# An antibody Fv against ribosome-binding factor A

## The starting design

The target was ribosome-binding factor A from Planctomycetota, possibly a single domain of the protein.

Target sequence: MSHRNEQIASTIQRAVQAVISRGLNDPRVRGLVSVTKVLVDDDLSKATIYISVLPSERGALTMHGLRAAAKRIRRDVGNVIRLRHTPRLIFRLDDSIKRQSELEQTLKE

Starting Fv: VH: EVQLVQSGAEVKKPGESLKISCKGSGYSFTSHAIGWVRQMPGKGLEWMGIIYPGTSATRYSPSFQGQVTISADKSISTAYLQWSSLKASDTAMYYCARVLFTGDSFSFDIWGQGTMVTVSS VL: DIQMTQSPSTLSASVGDRVTITCRASQSIGNALAWYQQRPGKAPKLLIYKASTLQSGVPSRFSGSGSGTEFTLTISSLQPDDFATYYCQHAYLDSFKITFGQGTKVEIK

This is the structural model for those sequences.
């Protein structure tokens, strides 16, 4: 169960990253966008997709573009995963790397 | 001072693998992306790809997609450019450069000194 | 795809001359243009970004102008260190389309 869900999460992460890397044709998606983590709930009905954006100032606008493209992204994910139903995709910003970078800069001071 | 220091010159034979490095110092390595640029002897500059070391997210130029691997190890502030099987046509100078984001664009504000790669039989 | 064409390919000039280098984009790129200097045997150096903004530490004899499809780099009074090759470059964050011009070599007359 947890190994299966982890395998599904990893597959979703690679699939979503591939779609984003090809480009989404949404002008709100601006910057270098990474999928940092995928969490799938126990019944596989929902996948939470954590997103990092560089430069970080583009984060909010990029999230609007990703959410607007969610149907297309979910369809492409469904072509890769072999489940009866593709999980619903929920996009969240991940600012953990920004916080770590800010801490590192502070320690250098 | 902000610096990018690249690994030394390489002389290789066709078919050999190679991984060259680019070490950043004087700034938070995960605050910027790193680009790789090729310059063939006597020729201009060609963009190869870009990596964000914080997440290892990459973009490749279509001309280099599948030809090289760009990677990073943020724990040692180092980016890499790698070939699995070198060709004579890979003979060139290779630069790493730090990305400066400028509105809807970017440029390369800090450059490494370059790594000369020579591939000959 | 956007192509960047520089003119002239080579120019000969004397110390003290005013030098102008042109870069043309095959379609409008707004102000998304940078200029680089490369001295023989050296890495490129950023001179100008956003078409006209001078990079820190670059002498004021360098200036950039233009928008859309036509851009110029001007050296108001050529110095011995300015004999080099100059490249224009554009990049868009939304598509990661990055192109350098073919270069303009400035030689001693």

Binder residues are marked HC (heavy chain) or LC (light chain) and numbered sequentially along each chain; unmarked residues belong to the target. Every structure and binding outcome here was computed, and nothing was measured.

The Fv began over a hydrophobic patch on the target's strands. HC Y52, HC A57, HC R59 and LC F96 surrounded target L32, while HC Y52, HC F101 and LC L93 covered target L54 and P55 between them. HC T55 hydrogen-bonded to target S34, and HC D104 formed salt bridges with target R30 and R58. LC D94 also lay against R30, and HC Y27 reached target K108 through a backbone hydrogen bond.

## CDR-H1 and CDR-H3

The first candidate was HC H32Y, and its predicted effect was a looser hold on the target. The histidine had made no lasting contact, and with tyrosine the complex could not be modelled confidently. The contacts did not explain the loss.

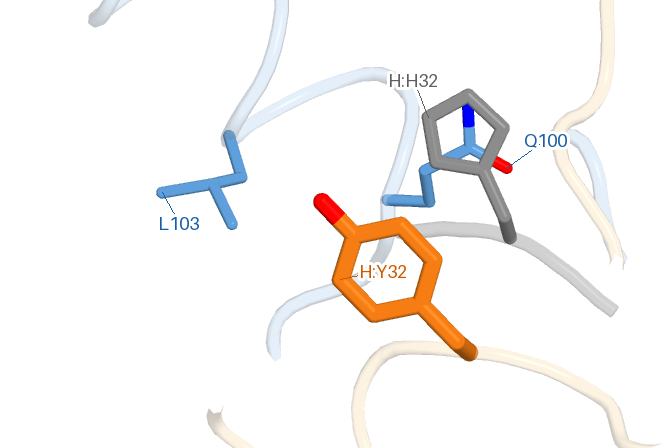
HC H32Y near target Q100 and L103, with the old side chain in gray, the new one in orange and target residues in blue. The close-ups each come from a single predicted structure, whose polar contacts are dashed; some don't hold up in repeat predictions, and the text doesn't count them.

HC D104E likely disfavored complex formation. The aspartate had bridged target R30 and R58, whereas the glutamate gave no reliable placement. Since the charge was unchanged, the extra methylene may have put the carboxylate out of register with the arginines.

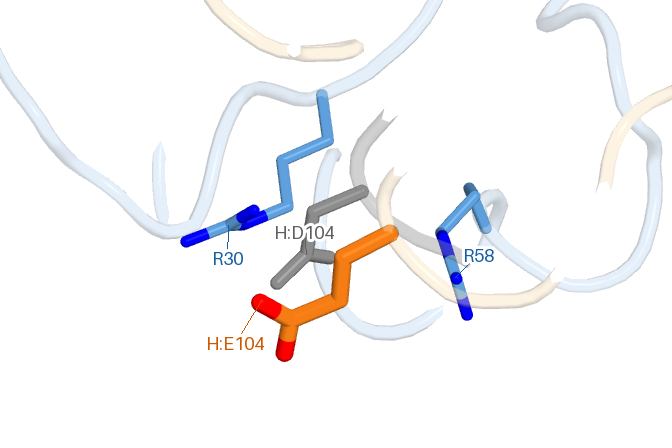
HC D104E with target R30 and R58.

HC G103E was predicted to reduce affinity relative to the working design, still the starting Fv. The glycine had only grazed target R58. An acid might seem a good partner for that arginine, but the binding mode became uncertain, leaving no contacts to show why.

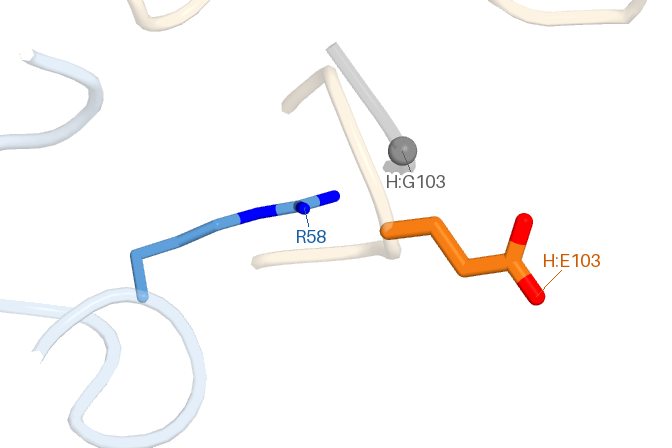
HC G103E beside target R58.

## Around target L32 and R30

With HC A57M, the modelled hold was tighter. Alanine had rested against target L32, while methionine reached Q17 on a target helix. A longer, flexible nonpolar side chain plausibly covered surface that a methyl group could not. This candidate became the working design.

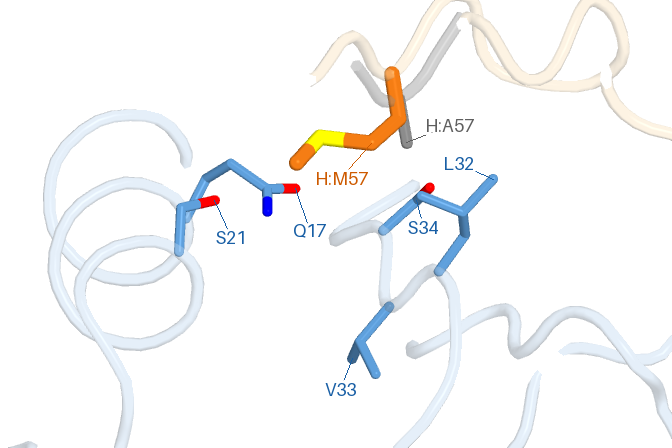
HC A57M among target Q17, S21, L32 and S34.

HC F101Q/LC F96Y likely disfavored complex formation strongly. HC F101 had lain against target L54 and P55, and LC F96 against target G31 and L32; the candidate had no dependable pose. Both swaps brought polar groups to a largely nonpolar surface, where shedding water would be costly, but their effects could not be separated.

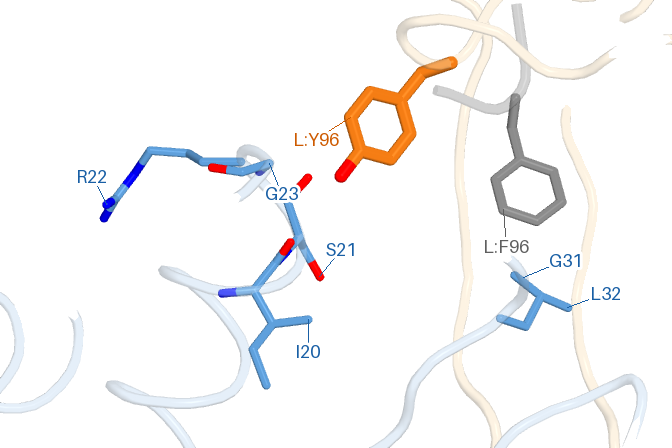
LC F96Y laid onto the earlier design's pose, near target S21, G31 and L32.

HC R59E/LC D94N was predicted to reduce affinity sharply. In the working design, HC R59 brushed target S21 and L32, and LC D94 brushed target V29 and R30. After the swaps, the Fv could not be placed with confidence. Such light contacts hardly explained the drop, though reversing one charge and removing another may have upset the local electrostatics.

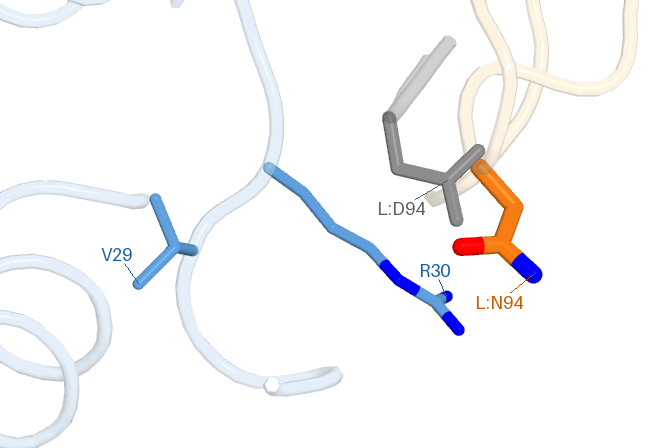
LC D94N laid onto the earlier design's pose, beside target V29 and R30.

## CDR-H2 and the target's strands

The next change was HC Y52D/T102S, and the predicted hold was tighter. HC D52 kept the tyrosine's contact with target L54, and HC S102 lightly met target R58, where threonine had had no steady partner. HC M57 moved from target Q17 to L32, and LC L93 lost a contact with R58. Smaller side chains may have let the loops settle differently, but neither swap could be credited alone. Both were carried forward.

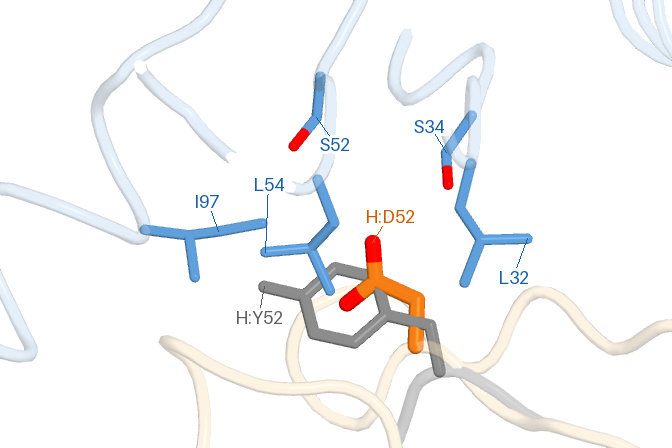
HC Y52D with target L32, S34, L54 and I97.

HC Y27R/R59N likely disfavored complex formation by a wide margin. HC Y27 had no persistent contact by this stage, and its replacement only skimmed target Q105. HC R59 had been hydrogen-bonding to the backbone of target S21, while the shorter asparagine merely grazed S21 and L32. Losing that bond was a plausible cause, although the other swap may have contributed.

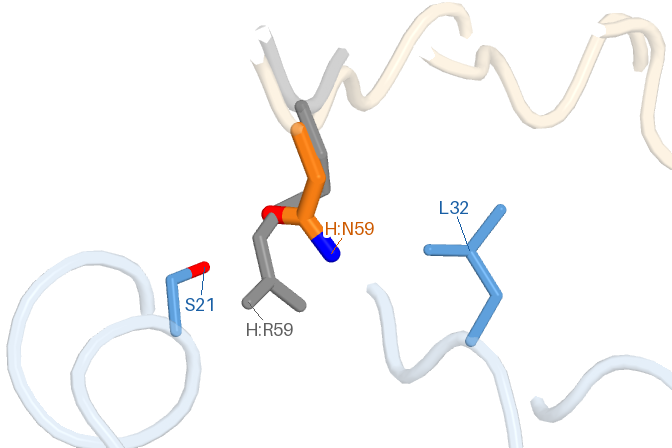
HC R59N beside target S21 and L32.

HC D52L was predicted to reduce affinity greatly. The aspartate had sat against target L54, so leucine might have seemed a natural match, yet no credible pose emerged. Because the two side chains are similar in size, the result suggested that the carboxylate mattered in a way its contact with L54 did not reveal.

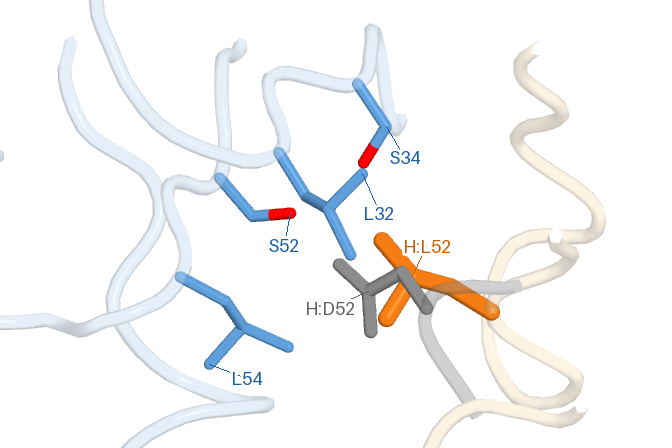
HC D52L facing target L32, S34, S52 and L54.

## CDR-H1 alongside CDR-H2

For HC H32Y/M57L, the computed hold was tighter. HC H32 had just reached target L54; the tyrosine lay against target Q100 and hydrogen-bonded to Q105. HC L57 kept methionine's contacts with target L32 and S34 and added Q17. Elsewhere, HC S31 gained a hydrogen bond to the backbone of target K98, while target E102 gained a hydrogen bond from HC S102 and a salt bridge with LC K50.

The pair entered the working design. HC H32Y alone had fared worse in the starting Fv, so any benefit from it probably depended on the accompanying leucine or the swaps adopted in between.

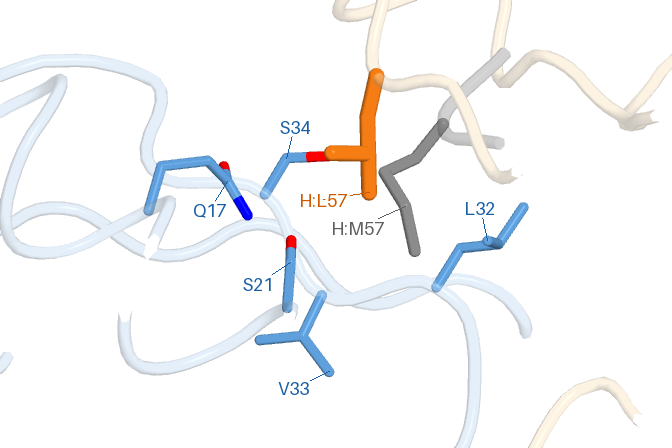
HC M57L among target Q17, L32 and S34.

HC D52W likely disfavored complex formation severely. In the new working design, the aspartate formed a salt bridge with target R99. Tryptophan instead spread across target L32, S34, S52, V53, L54 and I97, and the pose shifted. HC T30 and HC S31 lost their contacts with target K98 and R99. Broad hydrophobic coverage apparently could not replace this polar network.

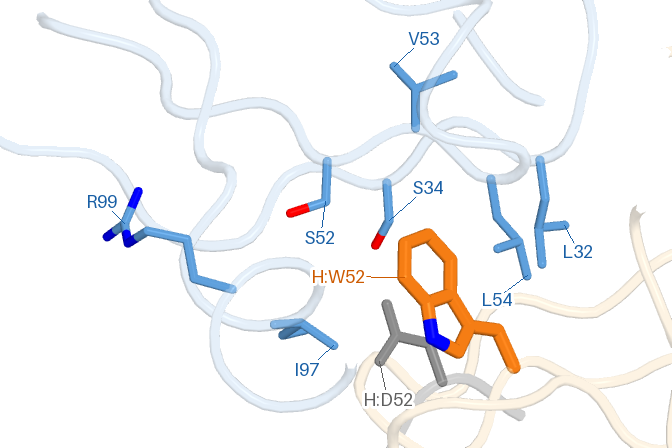
HC D52W with target L32, S34, L54, I97 and R99.

## CDR-H3 and its neighboring loops

HC G103R was predicted to roughly preserve affinity. The glycine had made backbone hydrogen bonds with target R58 and E102. Arginine retained only the bond to R58, and HC S102 also lost its bond to E102. The position evidently had room for a side chain, so bulk alone was unlikely to explain the earlier glutamate result. The swap was not kept.

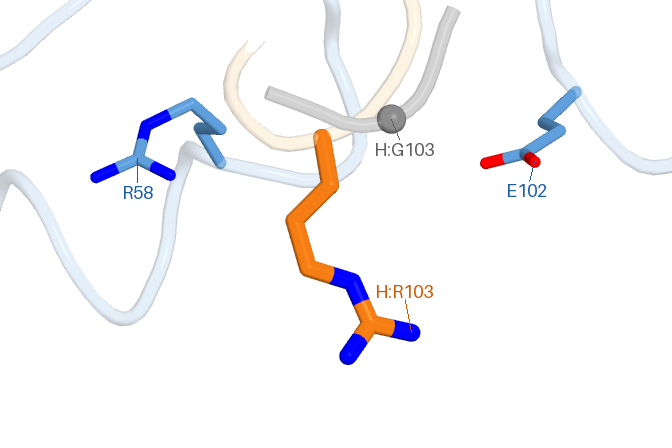
HC G103R near target R58 and E102.

With HC V99S/LC L93M, the modelled hold was about as tight as before. HC S99 gave up valine's faint contact with target Q100. LC M93 settled against target R30, where leucine had only skimmed R30, G31 and R58. The pose moved, and HC T30 and HC S31 released target K98 and R99, while HC T30 met target I97 and HC D52 met target L54. These gains and losses may have balanced, and the working design stayed unchanged.

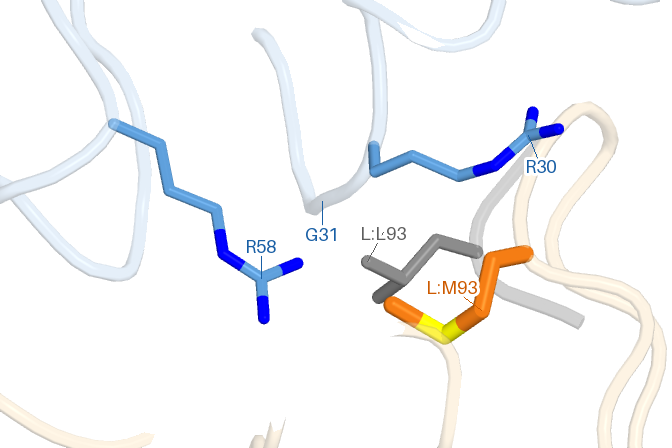
LC L93M near target R30, G31 and R58, with the old binder laid onto the new pose.

HC L57F/S102L likely disfavored complex formation. Phenylalanine touched the same target residues as leucine (Q17, L32 and S34), but HC L102 lost serine's hydrogen bond to target E102 and found no other partner. In the shifted pose, HC D52 met target L32 and L54, and LC D94 formed a salt bridge with target R30. Those gains seemingly did not offset the lost bond and the loss of CDR-H1 contacts with target K98 and R99. Either swap could have been responsible.

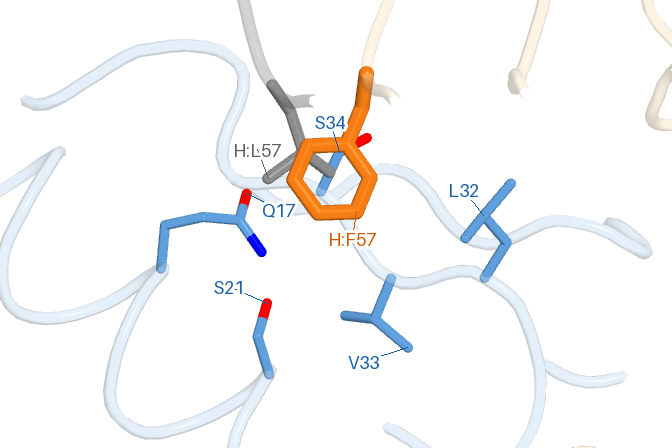
HC L57F among target Q17, L32 and S34.

HC D52T was predicted to reduce affinity steeply. It removed the charge that paired with target R99, and the resulting pose was unreliable. A small polar side chain was apparently not enough. Together with the leucine and tryptophan results, this pointed to a need for the carboxylate once the surrounding swaps were in place.

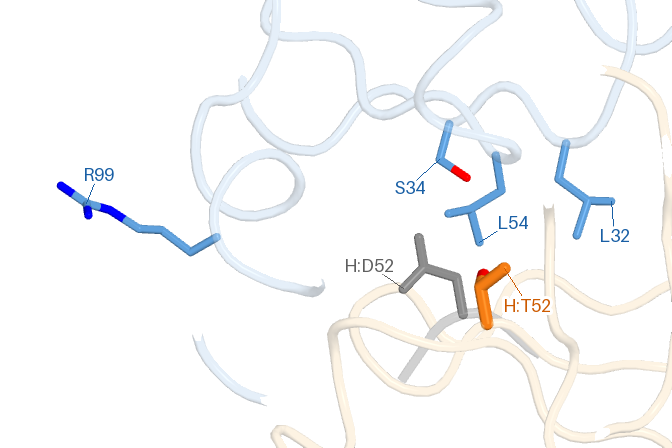
HC D52T with target L32, S34, L54 and R99.

## The resulting interface

The best design overall carried HC H32Y/Y52D/A57L/T102S and an unchanged light chain. Its interface was modelled confidently, and its predicted binding was far better than that of the starting Fv.

Final Fv: VH: EVQLVQSGAEVKKPGESLKISCKGSGYSFTSYAIGWVRQMPGKGLEWMGIIDPGTSLTRYSPSFQGQVTISADKSISTAYLQWSSLKASDTAMYYCARVLFSGDSFSFDIWGQGTMVTVSS VL: DIQMTQSPSTLSASVGDRVTITCRASQSIGNALAWYQQRPGKAPKLLIYKASTLQSGVPSRFSGSGSGTEFTLTISSLQPDDFATYYCQHAYLDSFKITFGQGTKVEIK

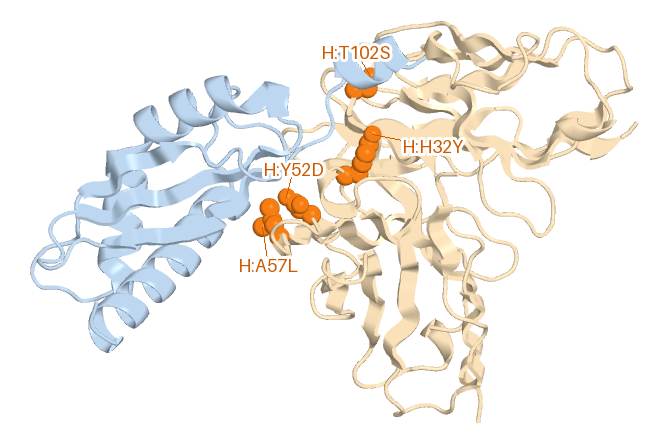
The whole final complex, with the target in pale blue, the binder in pale orange and side chains that differ from the start as orange spheres.

## What the target wants

The predictions favored a nonpolar center over target L32, L54 and P55, supplied by HC I50, HC F101 and LC F96. A medium-sized aliphatic side chain such as leucine suited HC 57, spanning target Q17, L32 and S34 beside the hydrogen bond from HC T55 to S34.

Around that center, they favored specific polar partners. Aspartate at HC 52 paired with target R99, and aspartate at HC 104 with target R30 and R58. HC T30 and HC S31 hydrogen-bonded along the target's K98–Q100 loop. On the adjoining helix, HC Y32 engaged target Q105, while HC S102, the HC G103 backbone and LC K50 engaged target E102. The support for HC Y32 and HC S102 came only from combined swaps.

The predictions argued against leucine, tryptophan or threonine in place of HC D52, and against glutamate at HC 103 or HC 104. Paired swaps also gave reason to avoid replacing HC R59, making HC F101 and LC F96 more polar, or enlarging HC 57 and HC 102 together. Extra contacts that came with a shifted pose and a lost hold on target K98 and R99 never improved predicted binding.